The target was an SCP2 domain-containing protein from Chloroflexota, or possibly one domain of it. Its binding site consisted mainly of strands bearing both hydrophobic and charged side chains, together with part of a helix and several loop residues.

Target sequence: MVTVTERAAQLLKEIQEGQEESAGKVVRLVSRGDRFEFAFDERREDDQVIQSGDTDVLLVGTDVSELLGDATIDSQDTPTGPRFTLSTQGESPA

Starting binder, an antibody Fv: VH: QVQLVQSGAEVRKPGASTKVSCKASGYIFTSDYIHWVRQAPGQGLEWMGIIKPSNGATTYAQKLQGRVTMTRDTSTSTVYMELSSLRSEDTAVYYCARDIFLPPGDAFVIDYWGQGTLVTVSS VL: QSVLTQPSSVSGTPGQRVTISCSGSSSNNDIDDINWYQQLPGTAPKLLIYGNDYRLSGVPDRFSGSKSGTSASLAISGLQSEDEADYYCAATDLSLGAEVFGGGTKLTVL

A model of the two together, with the target as the first chain:
Amino acid sequence: MVTVTERAAQLLKEIQEGQEESAGKVVRLVSRGDRFEFAFDERREDDQVIQSGDTDVLLVGTDVSELLGDATIDSQDTPTGPRFTLSTQGESPA
Amino acid sequence: QVQLVQSGAEVRKPGASTKVSCKASGYIFTSDYIHWVRQAPGQGLEWMGIIKPSNGATTYAQKLQGRVTMTRDTSTSTVYMELSSLRSEDTAVYYCARDIFLPPGDAFVIDYWGQGTLVTVSS
Amino acid sequence: QSVLTQPSSVSGTPGQRVTISCSGSSSNNDIDDINWYQQLPGTAPKLLIYGNDYRLSGVPDRFSGSKSGTSASLAISGLQSEDEADYYCAATDLSLGAEVFGGGTKLTVL
């Protein structure tokens, strides 16, 4: 199951508000080979839909959910601003 | 697929400015960071700075403070690097590059590079 | 100001194991995870290893990274002629939010 922290959810809302191509769409976590990316997409029947308040902030397809298992999308503060991170649950989280 | 396509080679005189563009495609432009790195002929890689496209925030290498400006245009998914008061030692290939998406930690990891733009400074 | 030091050159013969060192020097000691890049002649750098020892998919398993303290190492076992390239280490100075590259190491395959 993919979890999104409140900090990361706020950033996802800002991404949706900041681009015209996002009209009527939500951010989707997509698999691109051995990496993940964000893309704008419409909701599908079997998606995990992550909400912050009453806003959809992330879509995760079943194929991506199975690849990730238990995972968290968070953000880290940097001197240039926040940036998204992905962590997976394991025996020794770093 | 992720692509970073840079503007073409330039020749400039000392004291002039150069502005290199880098157009991103294949991902959400505002979800990530773009670095600029240069390489003088026969020399190593030199990090120049980073820009956050969502809000335009920047951090520059201390050596280049006052001469470098990085900007972006979210409507065209393009970042720009402008270097002023050019000197012959600024002759280099200039790369834009994307930080790895969703890293496991707080360190930068540069994984997608543009093709490079040669800027030659000669009198 | 953070500095990463690499030897200027390393050489080996096909089949050998070679190592390239990367030593951190910083007034604030904020350098952590080391990334490794390969640059073939006339091309942009290519990420091989990040986070000290995480090898990217598609990178041969004869490439490996390690770190001990402020020193990191890229090892290439079973050296092949196509490994002849320049190699760079890099790290983030977390206090400045800046990336630092080492000076680069030219690997020659004899």
């Amino acid at each position: 199951m993919v979890t999104v922290t409140e900090r990361a959810a706020q950033l996802l809302k800002e991404i949706q508000e900041g681009q015209e191509e996002s009209a009527g769409k939500v951010v989707r976590l997509v698999s691109r080979g051995d990496r993940f990316e964000f893309a704008f997409d419409e909701r599908r029947e079997d998606d995990q839909v992550i909400q912050s308040g009453d806003t959809d902030v992330l879509l995760v397809g079943t194929d991506v959910s199975e690849l990730l298992g238990d995972a968290t999308i968070d953000s880290q503060d940097t001197p240039t601003g926040p940036r998204f991170t992905l962590s997976t649950q394991g025996e020794s989280p770093a | 697929q992720v692509q970073l396509v840079q503007s073409g080679a330039e020749v400039r005189k000392p004291g002039a400015s150069t502005k290199v563009s880098c157009k991103a495609s294949g991902y959400i432009f505002t979800s990530d960071y773009i670095h600029w790195v240069r390489q003088a002929p026969g020399q190593g890689l030199e990090w120049m700075g980073i820009i956050k496209p969502s809000n335009g925030a920047t951090t520059y290498a201390q050596k280049l403070q006052g001469r470098v400006t990085m900007t972006r245009d979210t409507s065209t998914s393009t970042v720009y690097m402008e270097l002023s008061s050019l000197r012959s030692e600024d002759t280099a290939v200039y790369y834009c590059a994307r930080d790895i998406f969703l890293p496991p930690g707080d360190a930068f990891v540069i994984d997608y590079w543009g093709q490079g733009t040669l800027v030659t400074v000669s009198s | 100001q953070s500095v990463l030091t690499q030897p200027s050159s390393v050489s080996g013969t096909p089949g050998q194991r070679v190592t390239i060192s990367c030593s951190g020097s910083s007034s604030n000691n904020d350098i952590d995870d080391i990334n490794w890049y390969q640059q073939l002649p006339g091309t942009a750098p290519k990420l091989l290893i990040y986070g000290n020892d995480y090898r990217l998919s598609g990178v041969p398993d004869r490439f490996s990274g390690s770190k001990s303290g402020t020193s990191a190492s890229l090892a290439i076992s079973g050296l092949q002629s196509e490994d002849e390239a320049d190699y760079y280490c890099a790290a983030t100075d977390l206090s400045l939010g800046a990336e630092v590259f080492g000076g680069g190491t030219k690997l020659t395959v004899l």

Every structure described here, and every gain, loss or lack of change, was computed rather than measured. Numbering is sequential along each chain. Binder residues are marked heavy or light, and unmarked residues belong to the target.

## Heavy I28F

Heavy I28, in CDR-H1, lay against a hydrophobic patch formed by the target's I15, V27, F38, A39 and F40. Swapping it for phenylalanine gave a far poorer predicted binder, for which no reliable complex could be modelled. The patch probably lacked room for a rigid aromatic ring.

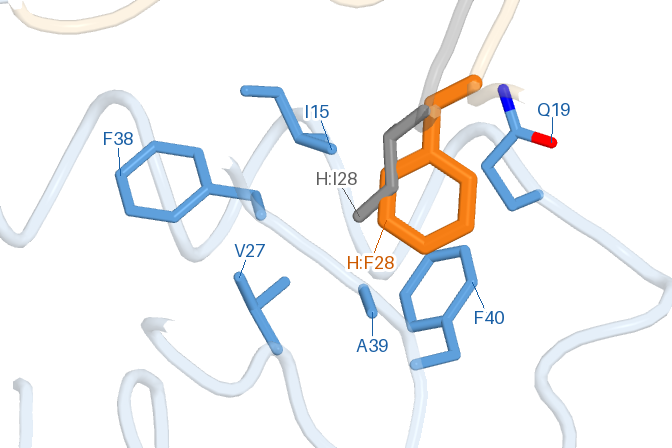
Heavy I28F beside I15, Q19, V27, F38, A39 and F40, with the old side chain gray, the new one orange and target residues blue. These views use one predicted model apiece and draw its polar contacts as dashes; the text goes by what most predictions agree on, which may be fewer bonds.

## Heavy T59P/Y112L

Proline replaced heavy T59, which hydrogen-bonded to T80, and leucine replaced heavy Y112, which touched and hydrogen-bonded to R35. Predicted affinity was much lower, and the binder's placement became uncertain. Losing both hydroxyls may have been responsible, although proline could also have distorted the CDR-H2 backbone.

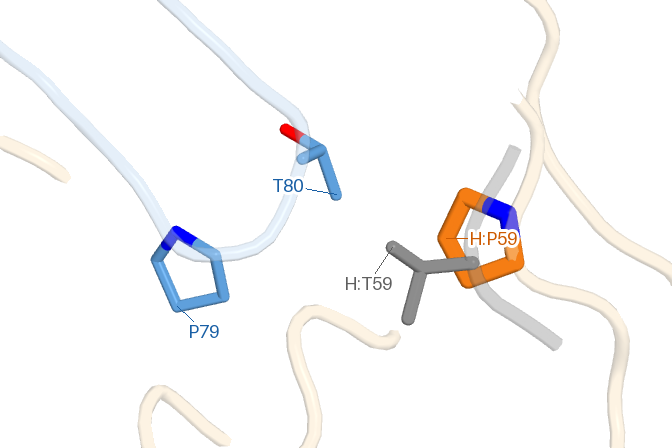
Heavy T59P with the target's P79 and T80.

## Heavy T30W

This candidate put tryptophan at heavy T30, which had rested against Q19 and shared a hydrogen bond with it. The swap was predicted to destabilize the complex severely. No dependable structure emerged, but the indole was plausibly too bulky for a place held by a small polar residue.

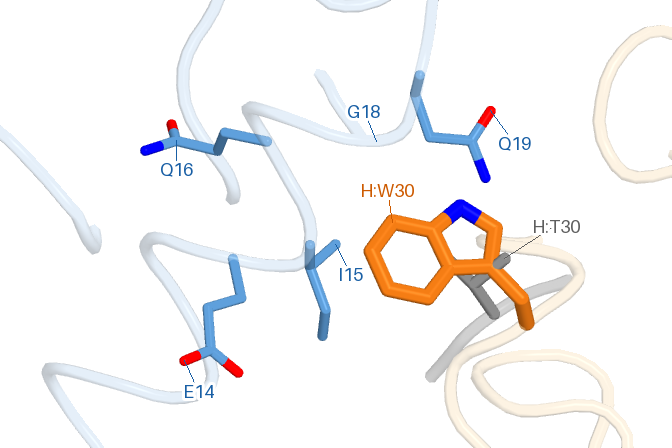
Heavy T30W near E14, I15, Q16, G18 and Q19.

## Heavy Y33L/A57I

Heavy Y33 lay along T80, P82 and R83 and hydrogen-bonded to the backbone of G81 and P82, while heavy A57 touched T80. With leucine and isoleucine in their respective places, predicted affinity was lower, and the starting design remained the best so far. Heavy I57 still met T80, but heavy L33 kept only R83. The lost tyrosine bonds were a likely cause, though the swaps were not separated.

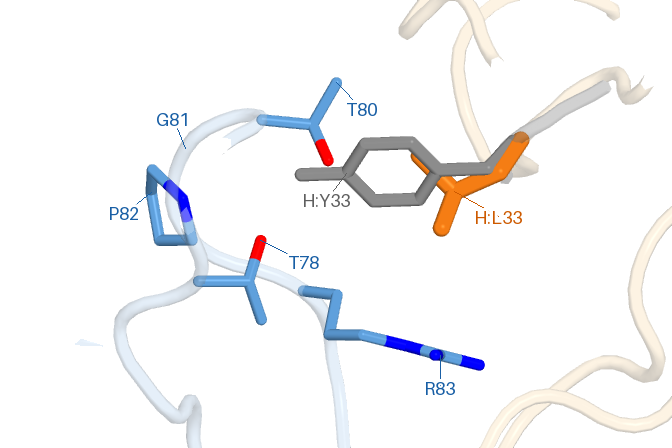
Heavy Y33L with T78, T80, G81, P82 and R83.

## Heavy S54L/P103Y

Heavy S54 in CDR-H2, which had no consistent partner, became leucine. Heavy P103 in CDR-H3, whose backbone hydrogen-bonded to that of L86, became tyrosine. The candidate was a better predicted binder, and both swaps were carried forward.

Heavy L54 reached E14 and I15 on the helix, whereas heavy Y103 only grazed T85 and L86. Elsewhere, heavy Y33 gained a hydrogen bond to T78. Covering nonpolar helix surface may have supplied the benefit, but this comparison could not assign it to either swap.

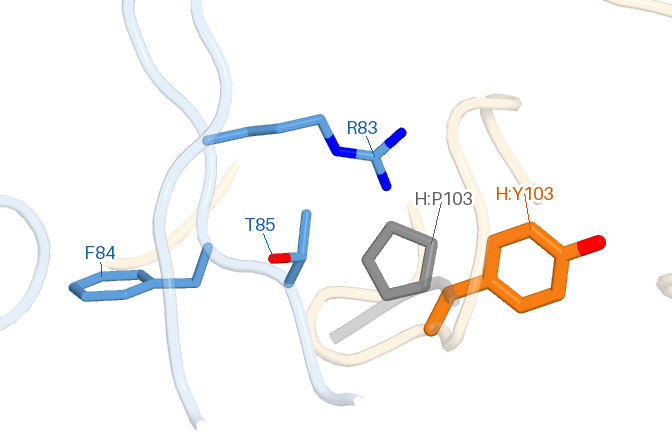
Heavy P103Y beside R83, F84 and T85.

## Heavy K52Y/D99S

Tyrosine replaced heavy K52, a hydrogen-bond donor to the P82 backbone, and serine replaced heavy D99, which formed a salt bridge with R83. The pair was predicted to stabilize the complex and joined the best design so far.

Heavy Y52 and heavy Y33 now both pressed against P82, while heavy S99 had no lasting contact. Aromatic rings sit well against proline, and charged groups pay to shed water at an interface, so the trade may have been favorable despite the lost polar bonds. Each swap's share remained unknown.

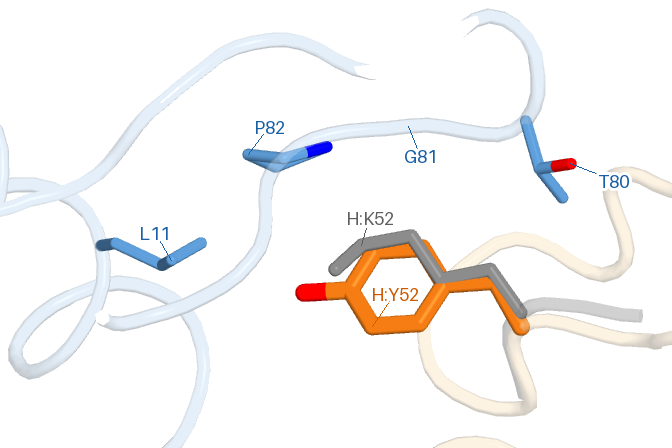
Heavy K52Y with L11, T80, G81 and P82.

## Heavy A57K

Heavy A57, a small neighbor of T80, was swapped for lysine. Predicted affinity was essentially unchanged, and the swap was not kept. Lysine also touched T80, and its flexible chain presumably let the charge remain in solvent.

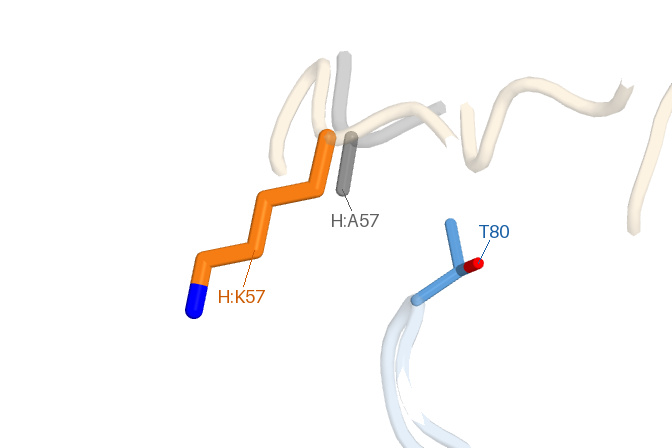
Heavy A57K next to the target's T80.

## Heavy I50A/Y52V

Two CDR-H2 side chains were shortened: heavy I50, against T80, to alanine, and heavy Y52, against P82, to valine. The result was a much poorer predicted binder. Heavy A50 scarcely reached T80, heavy V52 met T80 instead of P82, and heavy A57 lost its contact. Together, the smaller residues probably left this target loop poorly supported.

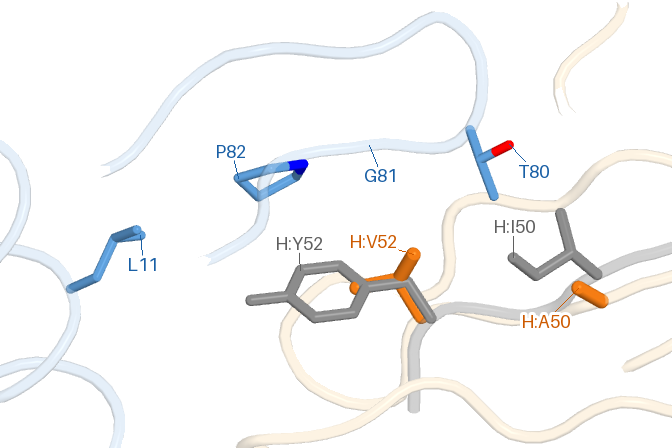
Heavy I50A/Y52V with L11, T80, G81 and P82.

## Heavy I28M/A107Q

Methionine replaced heavy I28 on V27, F38, A39 and F40, and glutamine replaced heavy A107, whose backbone hydrogen-bonded to R83. These swaps were predicted to destabilize the complex. Heavy M28 kept the same partners, but heavy Q107 merely brushed R83. The cost could have come from the lost bond, from ordering a more flexible side chain on the patch, or from both.

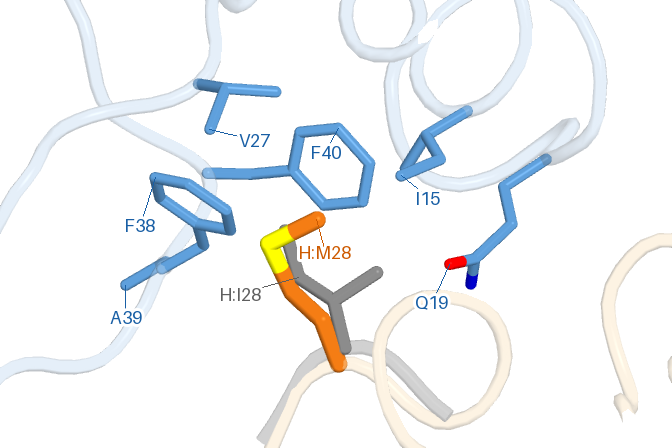
Heavy I28M among I15, Q19, V27, F38, A39 and F40.

## Heavy I28T/G105V

Here heavy I28 on the hydrophobic patch became threonine, and heavy G105, in faint contact with L86, became valine. Predicted affinity was far lower. Heavy T28 hydrogen-bonded to the F38 backbone but retained packing only with F40, and heavy V105 hardly reached R83. Uncovering the patch was one likely cost, and replacing a flexible glycine may also have strained CDR-H3.

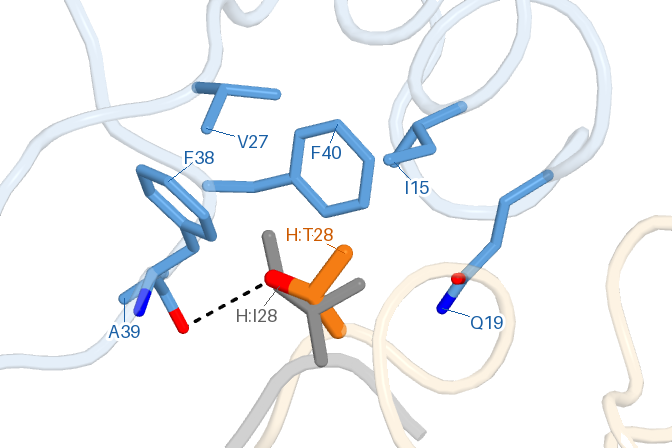
Heavy I28T with I15, Q19, V27, F38, A39 and F40.

## Heavy Y103P

Heavy Y103, which only skimmed L86, was returned to the original proline. Predicted affinity was higher, and this candidate became the best design so far.

Heavy P103 now nestled against F36, L86, S87 and T88. Backbone-to-backbone hydrogen bonds appeared between heavy F101 and F36 and between heavy I28 and F38, although heavy L102 left its aromatic partners. Proline may have held CDR-H3 in a shape suited to the strands. The result also suggested that the earlier paired gain owed more to heavy S54L, though the surrounding sequence had since changed.

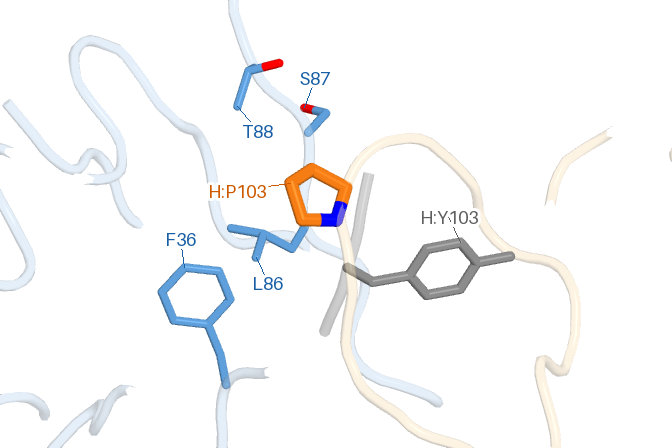
Heavy Y103P beside F36, L86, S87 and T88.

## Heavy F101V/F108T

Heavy F101 lay among L29, F36, F38, F84, T85 and L86, and heavy F108 rested on R83. Swapping them for valine and threonine, respectively, left predicted affinity about the same, and neither swap was adopted. Heavy V101 touched only F38, but heavy L102 moved onto F36 and F38, and heavy T108 hydrogen-bonded to R83. These replacements may have offset the loss of the rings.

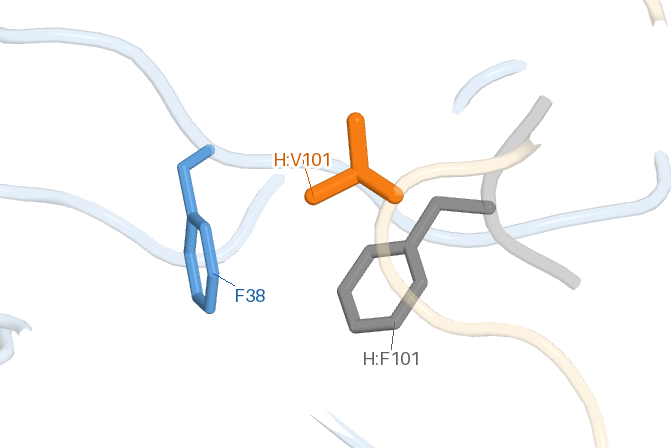
Heavy F101V near F38, with the old binder laid onto the new pose.

## Heavy D106V

Valine replaced heavy D106, which touched and hydrogen-bonded to Q76 and bonded to R83 through its backbone. The candidate was a comparable predicted binder and was set aside. Heavy V106 contacted Q76 and T78 and kept the backbone bond, while heavy D32 gained a salt bridge with R83. The gains apparently balanced the lost interactions.

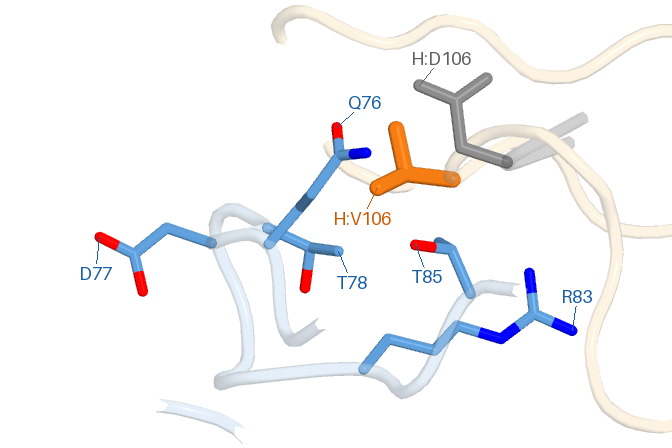
Heavy D106V with Q76, D77, T78, R83 and T85.

## Heavy G105S/D106V

The same swap at heavy D106, beside Q76 and R83, was combined with serine at heavy G105, which lightly touched T85 and L86. The predicted effect on the complex was again neutral, so the best design so far stood. Heavy V106 behaved as before, and heavy S105 only grazed R83 and T85, probably too lightly to matter.

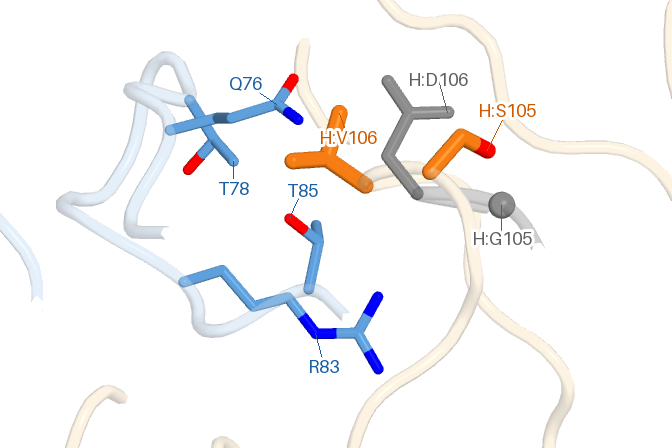
Heavy G105S/D106V near Q76, T78, R83 and T85.

## Heavy T30I/A107Y

Heavy T30, hydrogen-bonded to Q19, became isoleucine, and heavy A107, linked through its backbone to R83, became tyrosine. This was a far poorer predicted binder. Heavy I30 contacted I15, G18 and Q19 and made a backbone hydrogen bond to Q19, while heavy Y107 kept its bond, so the local contacts did not explain the drop. The added bulk may have shifted the binder, since heavy I28 lost its backbone bond to F38 and heavy D111 approached the like-charged E37.

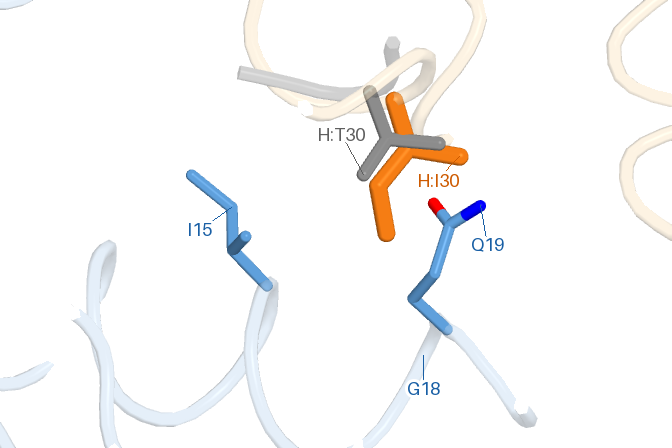
Heavy T30I beside I15, G18 and Q19.

## Heavy L54V/T59D

Valine replaced heavy L54, which lay on I15, and aspartate replaced heavy T59, the hydrogen-bond partner of T80. The pair was predicted to destabilize the complex greatly. Heavy V54 still reached the helix at E14 and I15, but heavy D59 touched T80 without the bond, and heavy R98 came close to the like-charged R35. A partly buried, unpaired carboxylate was a plausible cause, although the shorter valine could have contributed.

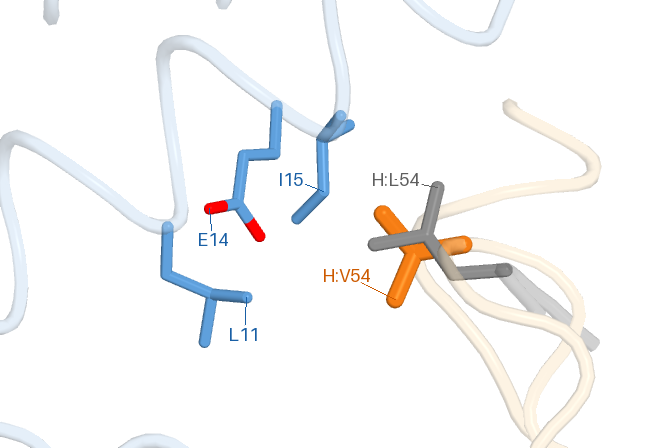
Heavy L54V with L11, E14 and I15.

## What the predictions favor

The best design overall arose from the heavy Y103P reversion and differed from the start by heavy K52Y/S54L/D99S. It was a far better predicted binder than the starting Fv, with a confidently modelled interface.

Final sequence: VH: QVQLVQSGAEVRKPGASTKVSCKASGYIFTSDYIHWVRQAPGQGLEWMGIIYPLNGATTYAQKLQGRVTMTRDTSTSTVYMELSSLRSEDTAVYYCARSIFLPPGDAFVIDYWGQGTLVTVSS VL: QSVLTQPSSVSGTPGQRVTISCSGSSSNNDIDDINWYQQLPGTAPKLLIYGNDYRLSGVPDRFSGSKSGTSASLAISGLQSEDEADYYCAATDLSLGAEVFGGGTKLTVL

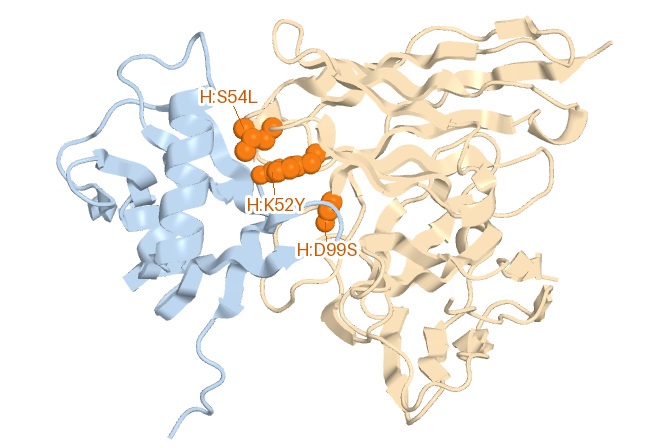
The final complex, with the target pale blue, the binder pale orange and side chains that differ from the start as orange spheres.

The predictions favor closely fitted aliphatic residues on the target's hydrophobic surfaces: isoleucine at heavy 28 for V27, F38, A39 and F40, and probably leucine at heavy 54 for I15. Around T80 and P82 they favor tyrosines at heavy 33 and 52, supported by heavy I50 and the hydroxyl of heavy T59. A small polar residue at heavy 30 suits Q19, and proline at heavy 103 suits the strands around F36 and L86. The salt bridges from heavy R98 to E37 and from heavy D111 to R35 also belonged to the final interface, but were never tested directly.

Heavy 57 and 106 allowed some latitude, as did heavy 101 and 108 when changed together, and R83 did not require an acidic partner at heavy 99. The clearest things to avoid are large aromatic rings at heavy 28 and 30. Paired swaps argue, less directly, against trimming the residues that enclose the T80 loop, replacing heavy I28 with methionine or threonine, putting proline or aspartate at heavy 59, and enlarging heavy A107.